# Reading a nanobody interface with toxin CcdB

Target, toxin CcdB: MARYDFYRNADGNGYLLDVQSDLLEGLNTRVVIPLMPPQIAPVPGRRLNPTFAIDGKDHVMVTQFISAFTASELSDAEGNLSKHHDDIVAALDMLFQGF

Starting nanobody, numbered sequentially along the chain: QVQLVESGGGLVQAGGSLRLSCAASGRTSSPNFMGWYRQAPGKQRELVAAILFDGTLNYGDFVKGRFTISRGNAKNTVYLQMNSLSVEDTAVYYCAAFYFGPSEKDPGKFAFTLYWGQGTQVTVSS

This is the structural model for those sequences.
Amino acid sequence: MARYDFYRNADGNGYLLDVQSDLLEGLNTRVVIPLMPPQIAPVPGRRLNPTFAIDGKDHVMVTQFISAFTASELSDAEGNLSKHHDDIVAALDMLFQGF
Amino acid sequence: QVQLVESGGGLVQAGGSLRLSCAASGRTSSPNFMGWYRQAPGKQRELVAAILFDGTLNYGDFVKGRFTISRGNAKNTVYLQMNSLSVEDTAVYYCAAFYFGPSEKDPGKFAFTLYWGQGTQVTVSS
Repeated sequence: MARYDFYRNADGNGYLLDVQSDLLEGLNTRVVIPLMPPQIAPVPGRRLNPTFAIDGKDHVMVTQFISAFTASELSDAEGNLSKHHDDIVAALDMLFQGF
Repeated sequence: QVQLVESGGGLVQAGGSLRLSCAASGRTSSPNFMGWYRQAPGKQRELVAAILFDGTLNYGDFVKGRFTISRGNAKNTVYLQMNSLSVEDTAVYYCAAFYFGPSEKDPGKFAFTLYWGQGTQVTVSS
């Protein structure tokens, strides 16, 4: 598992995005954010909630639902969103810094 | 095991008001958000209003200030005050609660789950 890996949500449509630094790979916990289909996501904030295409379908990064879980609670990664690094970091900055 | 019980729907004339309520039970933890979605015939279900656990409010664009979501003291109950109703607001209104935590389908895995109520009909007559 690596930063920006995403995992299929076990309980329905959508994914979980790993946003933890690779320098912290040795921890038993991972920090994740839901990637939700737009039809069920909260109304997206401009920088807080970027949208990414996965398998041709848009998903909203619901940054304010950030959570930490044990690494064994994640399945196998479906892919990685590192190409969206700037947008993901901007969303995290909005959550923690406010701008 | 989460159950959502809606009430307050019915028939109302255009320009009128309704107040919907919903209570969640089956978990001791508060949901990450609760809210209301609606589905009109031939349309997809759409977000009407939601309140997040930190009190942040989200409204669908079509609400335009006419509806207000609020939360009860126990934080497992939400209300939707709907004012200035029009025929376009006719739909089934569903309460929803979102939880981020252990999977129901694969215990020991992390997931997010959106629970739905059975829906309450709102009909606006011209």

All structures and binding effects here are computed by a model rather than measured.

## CDR3 and its neighbors

What happens on swapping the binder's serine 103 to glycine and glutamate 104 to tyrosine?

Result: The candidate ranks lower than the start, which remains the working design. Ser103 donates a hydrogen bond to target Asp11, which glycine only grazes. Tyr104 keeps its backbone bond to that aspartate and removes a nearby negative charge, but any relief apparently fails to offset the pair's costs.

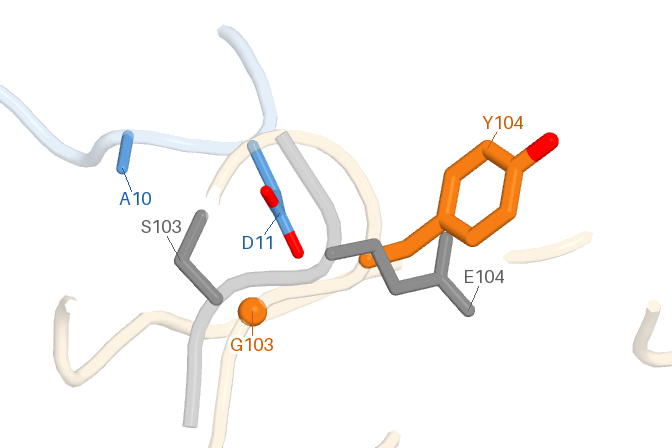
Serine 103 to glycine and glutamate 104 to tyrosine, with old side chains gray, new ones orange, and target Ala10 and Asp11 blue. These views use one predicted model apiece and draw its polar contacts as dashes; some don't hold up in repeat predictions, and the text doesn't count them.

How does the binder fare with phenylalanine 98 to proline and phenylalanine 110 to arginine?

Result: The calculation disfavors this pair. Phe98 rests on target Met36 and Phe65, and Phe110 on target Val32 and Phe69. The candidate cannot be placed reliably, so its contacts are unknown. Proline restricts the backbone and may distort the base of CDR3.

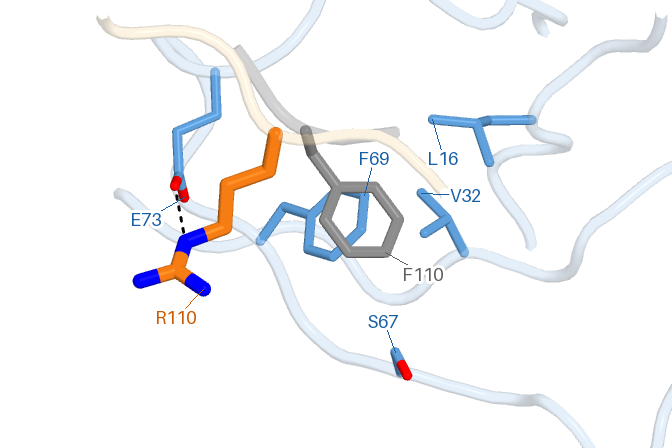
Phenylalanine 110 to arginine, near target Val32, Phe69 and Glu73.

What about glycine 108 to tyrosine, phenylalanine 110 to arginine and phenylalanine 112 to glutamate?

Result: This candidate is far inferior by the score and has no dependable pose. In the working design, Gly108 hardly meets CcdB, whereas Phe112 lies against target Asn9, Gly14, Leu16, Pro34 and Met36. Burying a carboxylate in that largely nonpolar pocket is probably costly.

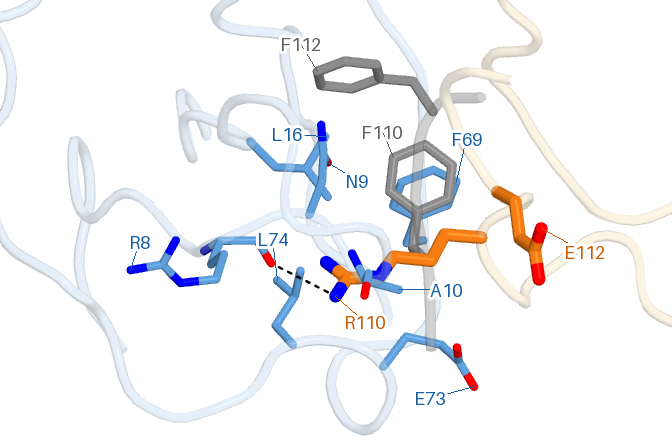
Phenylalanine 110 to arginine and phenylalanine 112 to glutamate, with target Asn9, Leu16, Phe69 and Glu73.

What follows from leucine 52 to asparagine and phenylalanine 112 to aspartate?

Result: The swaps are expected to reduce affinity greatly. Both put polar groups where the binder covers greasy surface: Leu52 on target Phe65, and Phe112 in its pocket. Lost hydrophobic packing is a reasonable inference, though no trustworthy pose confirms it.

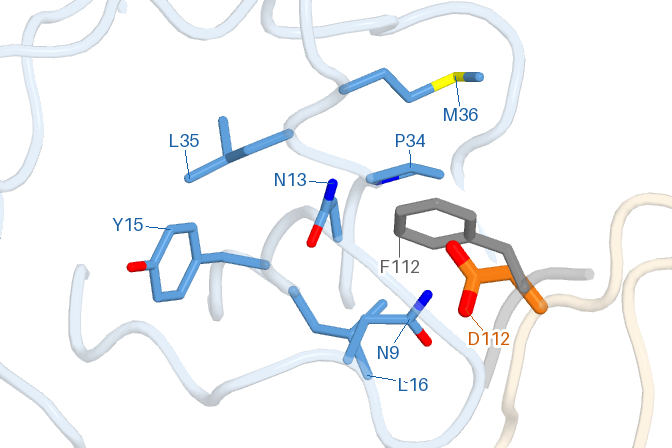
Phenylalanine 112 to aspartate, laid onto the earlier design's pose beside target Asn9, Leu16, Pro34 and Met36.

How do phenylalanine 98 to methionine and phenylalanine 110 to arginine perform together?

Result: The pair is favored by the calculation and enters the working design. Met98 preserves packing on target Met36 and Phe65. Arg110 leaves target Val32 but keeps target Phe69, and now lies along target Glu73 while retaining their backbone bond. Binder Lys109 also gains packing and a hydrogen bond to the backbone of target Leu74. A long, positive side chain at 110 plausibly suits the neighboring acid. The earlier proline candidate differs only at 98, so methionine is clearly preferred to proline there.

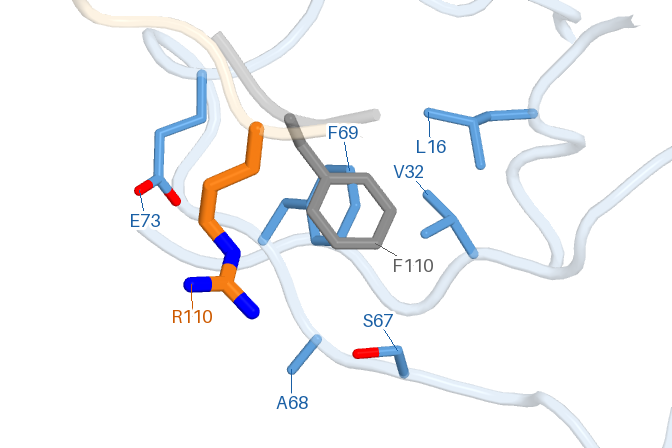
Phenylalanine 110 to arginine, among target Leu16, Val32, Phe69 and Glu73.

## Around target Pro42, Phe65 and Pro34

What is the effect of the binder swaps asparagine 58 to phenylalanine and glycine 108 to lysine?

Result: The candidate ranks higher, and both swaps carry forward. Asn58 bonds to the backbone of target Val43; Phe58 gives that up to spread across target Pro42, Val43 and Pro44. Binder Leu47 and Ala50 also pick up contact with target Pro42. Aromatic rings sit well against prolines, and Lys108 scarcely reaches CcdB, so Phe58 seems the likelier contributor.

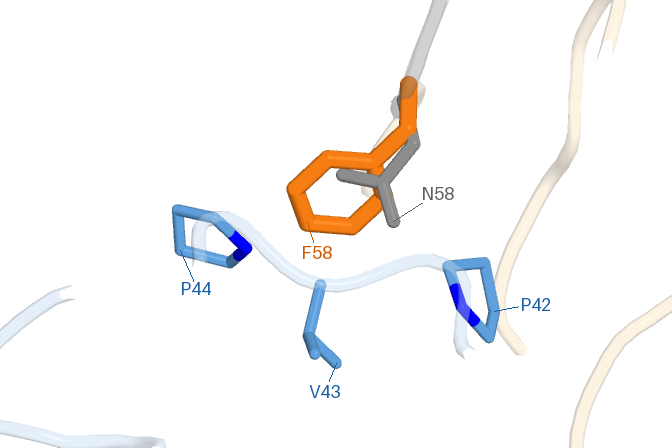
Asparagine 58 to phenylalanine, beside target Pro42, Val43 and Pro44.

Where do phenylalanine 33 to leucine, leucine 52 to isoleucine and arginine 110 to histidine leave the binder?

Result: It is inferior by the score. Phe33 and Leu52 each span target Pro42 and Phe65, but Leu33 holds only the proline and Ile52 only the phenylalanine. His110 hydrogen-bonds to target Glu73 but lacks arginine's salt bridge and backbone pairing. Any of these losses could matter.

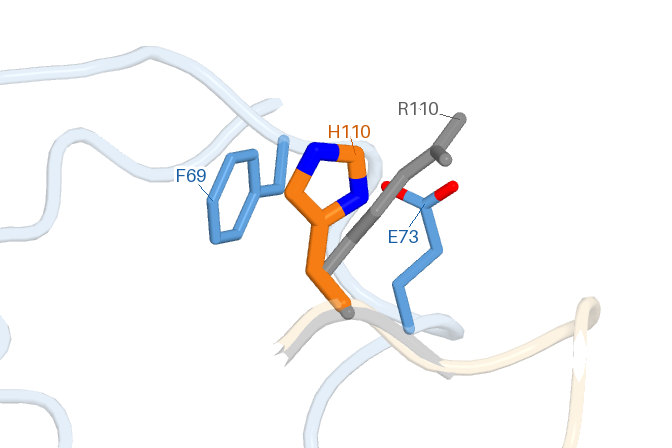
Arginine 110 to histidine, with target Phe69 and Glu73.

What comes of asparagine 32 to phenylalanine, lysine 105 to arginine and phenylalanine 112 to leucine?

Result: The calculation strongly disfavors the combination. Position 32 still meets target Phe65, while Arg105 drops a hydrogen bond to the backbone of target Ala10. The largest contact change is at 112: leucine keeps the backbone bond to target Asn9 but packs only against target Pro34, suggesting an underfilled pocket.

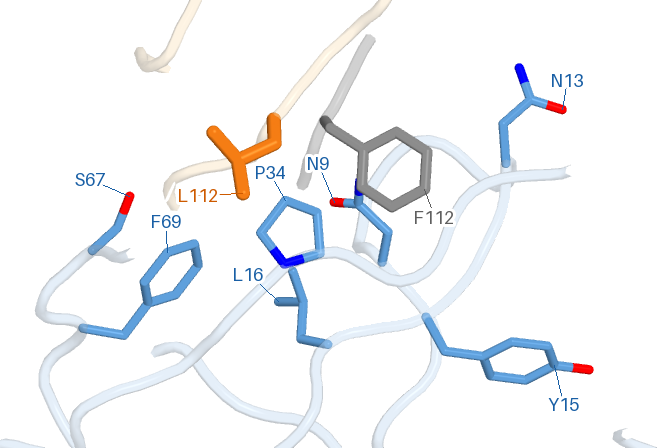
Phenylalanine 112 to leucine, among target Asn9, Leu16 and Pro34.

And arginine 110 to tyrosine together with phenylalanine 112 to leucine?

Result: This candidate ranks far lower. Tyrosine cannot reproduce the salt bridge from Arg110 to target Glu73, and leucine offers the pocket less surface than Phe112. The pose is too uncertain to show what either new residue does.

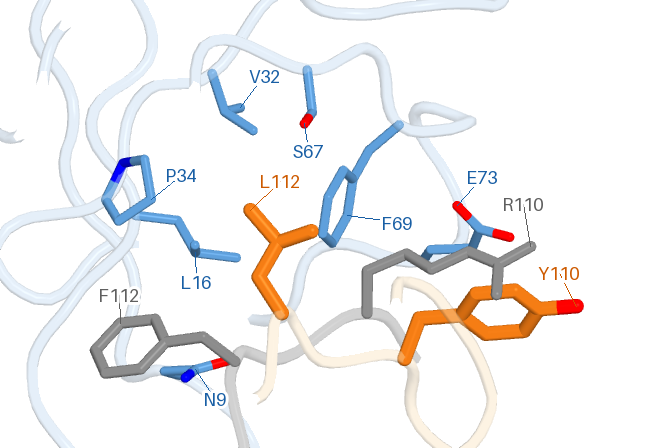
Arginine 110 to tyrosine and phenylalanine 112 to leucine, near target Leu16, Pro34, Phe69 and Glu73.

How does the binder respond to phenylalanine 58 to asparagine, methionine 98 to phenylalanine and phenylalanine 100 to lysine?

Result: Reduced affinity is expected. Asn58 recovers its hydrogen bond but loses target Pro42 and Pro44, while Phe98 has the same partners as methionine. Lys100 retains target Ser67 and Phe69 but leaves target Leu16, Val32 and Pro34, a nonpolar patch that presumably suits a ring better than a charge.

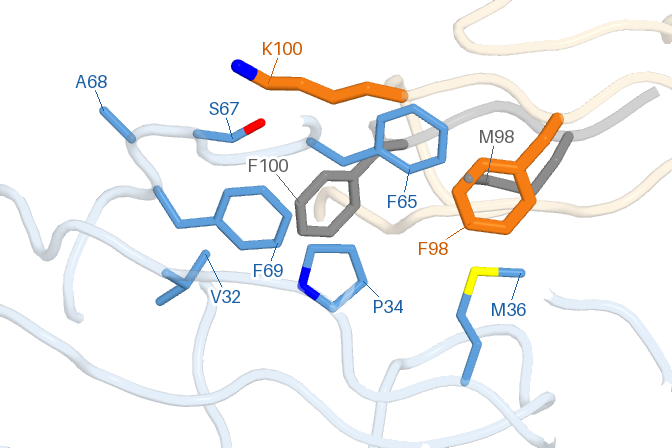
Phenylalanine 100 to lysine and methionine 98 to phenylalanine, with target Pro34, Met36, Phe65, Ser67 and Phe69.

What about asparagine 32 to leucine, phenylalanine 100 to tyrosine and lysine 108 to glycine?

Result: Superior by the score, this candidate becomes the working design. Tyr100 also leaves that nonpolar patch, but adds a hydrogen bond to the backbone of target Phe65. Leu32 offers the same phenylalanine a greasier neighbor than asparagine, and position 108, back to glycine, remains peripheral. Together these changes apparently outweigh the losses, which include the salt bridge from binder Arg110 and the contact of binder Met98 with target Phe65.

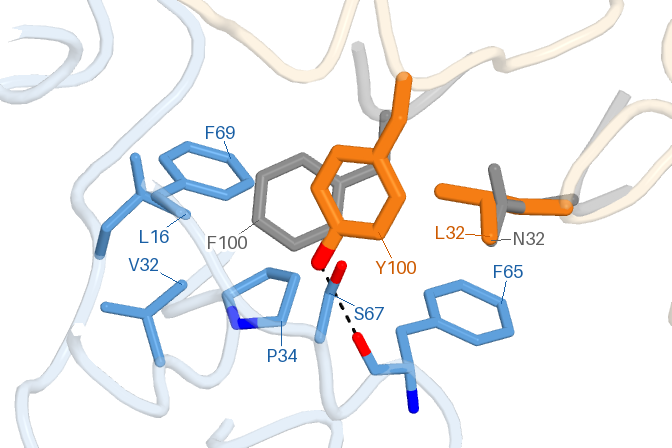
Phenylalanine 100 to tyrosine and asparagine 32 to leucine, near target Phe65, Ser67 and Phe69.

What happens with phenylalanine 58 to asparagine, methionine 98 to proline and alanine 111 to glycine?

Result: The candidate ranks far below the working design. Packing thins at every swapped site. Asn58 abandons target Pro42 and Pro44, Pro98 loses target Met36 without finding another stable partner, and Gly111 lacks the methyl group with which alanine meets target Asp11. Their separate costs cannot be assigned.

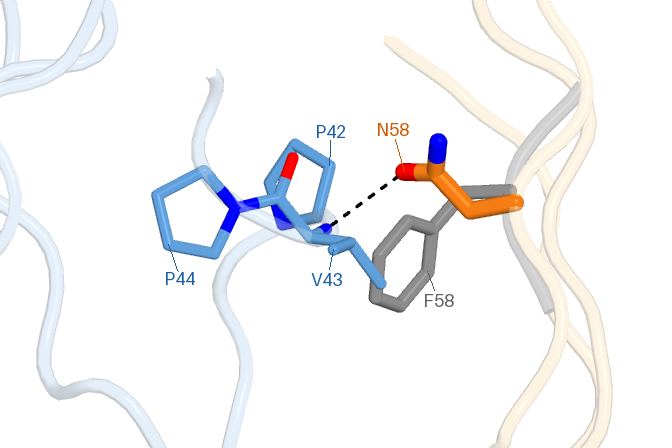
Phenylalanine 58 to asparagine, beside target Pro42, Val43 and Pro44.

## Around target Asp11 and Glu73

How do the binder swaps phenylalanine 58 to asparagine and threonine 113 to valine turn out?

Result: They are heavily disfavored by the calculation, and no reliable pose emerges. Thr113 both touches and hydrogen-bonds to target Asp11. Valine has a similar shape but no hydroxyl, so it may deprive that carboxylate of a partner, compounding the loss of the ring at 58.

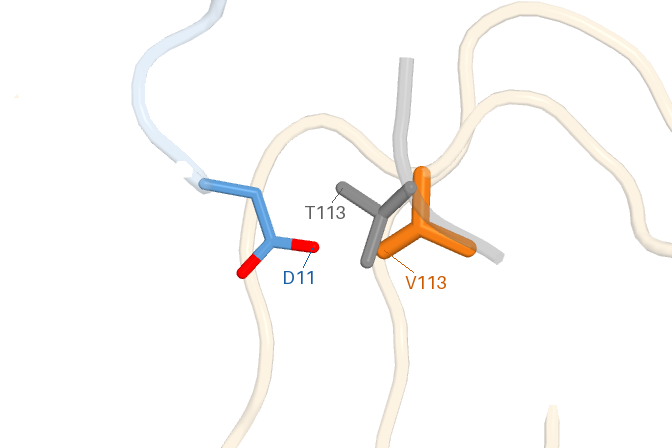
Threonine 113 to valine, next to target Asp11.

What do phenylalanine 33 to methionine and arginine 110 to leucine do?

Result: This pair is expected to reduce affinity sharply. Met33 keeps target Pro42 but loses target Phe65, and binder Tyr100 loses its hydrogen bond to that same phenylalanine. Leu110 maintains arginine's contacts and adds target Leu16. The extra packing seems unable to repay the disturbance around target Phe65, the missing positive charge, or both.

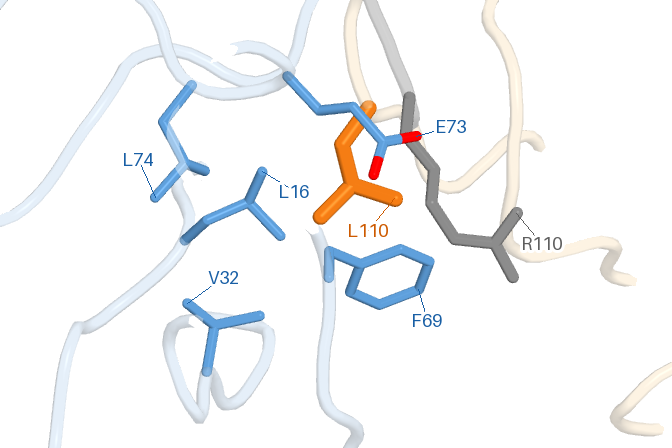
Arginine 110 to leucine, among target Leu16, Phe69 and Glu73.

What follows from glutamate 104 to glutamine, lysine 109 to arginine and arginine 110 to glycine?

Result: The score marks this candidate as inferior. Gln104 engages target Asp11 just as glutamate does. Arg109, however, shifts to target Ser75, forfeiting lysine's hydrogen bonds to the backbone of target Ser72 and Leu74. Gly110 keeps its backbone bond but no longer packs against target Phe69 and Glu73. Side-chain fit appears to matter along this edge.

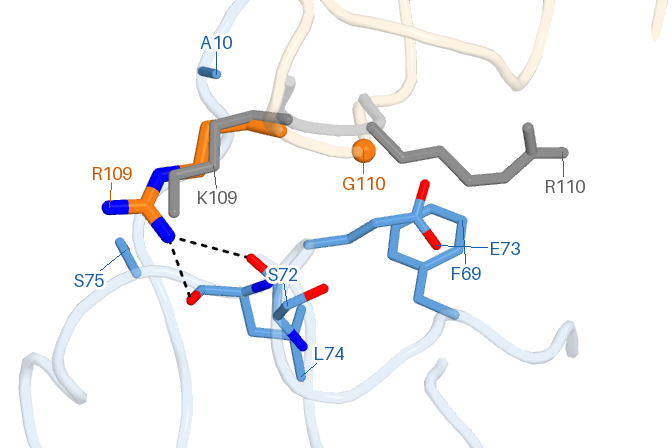
Lysine 109 to arginine and arginine 110 to glycine, with target Phe69, Ser72, Glu73, Leu74 and Ser75.

How does a candidate with phenylalanine 58 to asparagine, methionine 98 to leucine and arginine 110 to serine compare?

Result: It ranks much lower. Leu98 reaches target Met36 and Phe65, and Ser110 keeps arginine's partners while adding a hydrogen bond to target Glu73. The visible losses center on target Pro42, which binder positions 47 and 58 both release. The contacts only partly explain so large a drop.

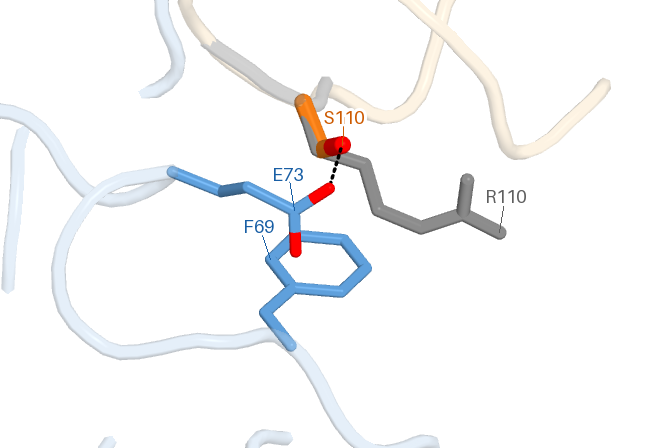
Arginine 110 to serine, beside target Phe69 and Glu73.

## The target loop from Ile40 to Pro44

What is the effect of swapping the binder's serine 29 to phenylalanine and phenylalanine 58 to asparagine?

Result: The calculation disfavors it. Neither residue at 29 makes lasting contact with CcdB, so this is the nearest thing to a test of 58 alone. Asparagine regains its bond to target Val43 but loses both flanking prolines, while binder Tyr37 and Leu47 stop packing on target Ile40 and Pro42, respectively. Broad coverage seems worth more here than the hydrogen bond.

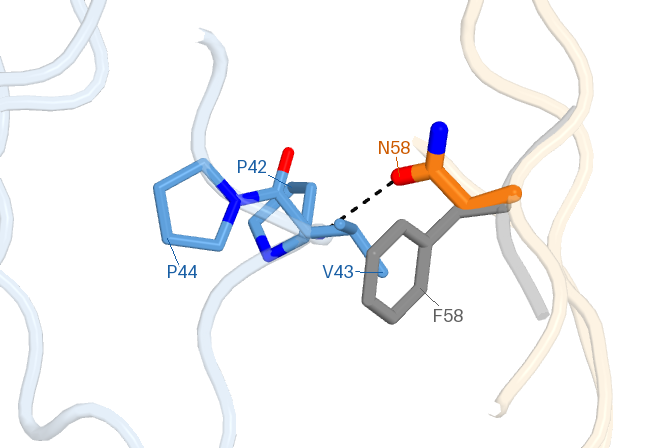
Phenylalanine 58 to asparagine, with target Pro42, Val43 and Pro44.

What comes of phenylalanine 112 to leucine and leucine 114 to tyrosine?

Result: The candidate is far inferior by the score. Tyr114 keeps target Ile40 and adds target Met36, and binder Trp116 joins it on the isoleucine. Yet Leu112 again packs only on target Pro34. Added contact nearby apparently cannot substitute for filling the pocket.

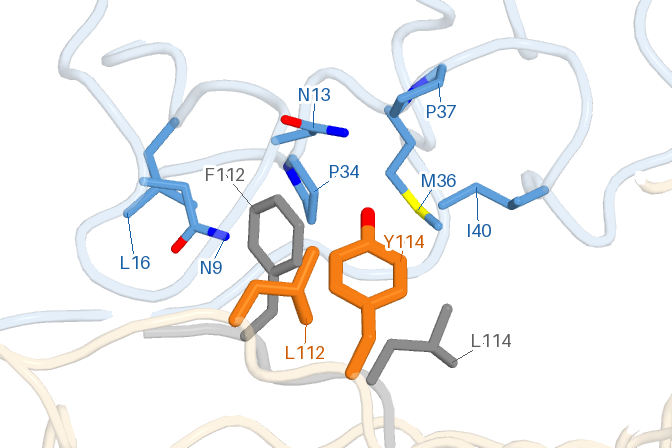
Phenylalanine 112 to leucine and leucine 114 to tyrosine, among target Leu16, Pro34, Met36 and Ile40.

## The whole interface

The best design ranks far higher than the start. It carries asparagine 32 to leucine, asparagine 58 to phenylalanine, phenylalanine 98 to methionine, phenylalanine 100 to tyrosine and phenylalanine 110 to arginine.

Final nanobody: QVQLVESGGGLVQAGGSLRLSCAASGRTSSPLFMGWYRQAPGKQRELVAAILFDGTLFYGDFVKGRFTISRGNAKNTVYLQMNSLSVEDTAVYYCAAMYYGPSEKDPGKRAFTLYWGQGTQVTVSS

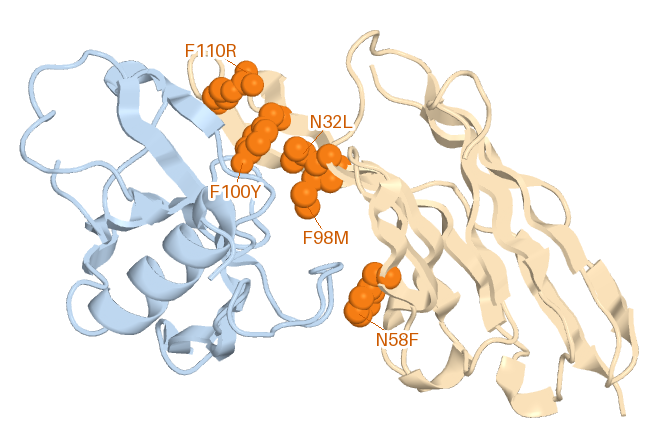
The final complex, with CcdB pale blue, the nanobody pale orange, and side chains that differ from the start as orange spheres.

Against CcdB, the predictions favor two aromatic anchors on the binder: Phe112 in the pocket lined by target Leu16, Pro34 and Met36, and Phe58 across target Pro42 to Pro44. Every candidate giving up either ranks lower, and far lower whenever Phe112 goes. Because swaps always come in groups, these individual roles remain inferences.

Around target Phe65 and Met36, the favored binder presents nonpolar Leu32, Phe33, Leu52 and Met98, with Tyr100 adding a hydrogen bond. The acidic edges call for polar partners: the hydroxyls of binder Ser103 and Thr113 for target Asp11, and the long, positive side chains of binder Lys109 and Arg110 around target Glu73.

The predictions argue against acids or leucine at binder position 112, asparagine at 58, proline at 98, lysine at 100, losing the ring at 33, and removing the hydroxyls that face target Asp11.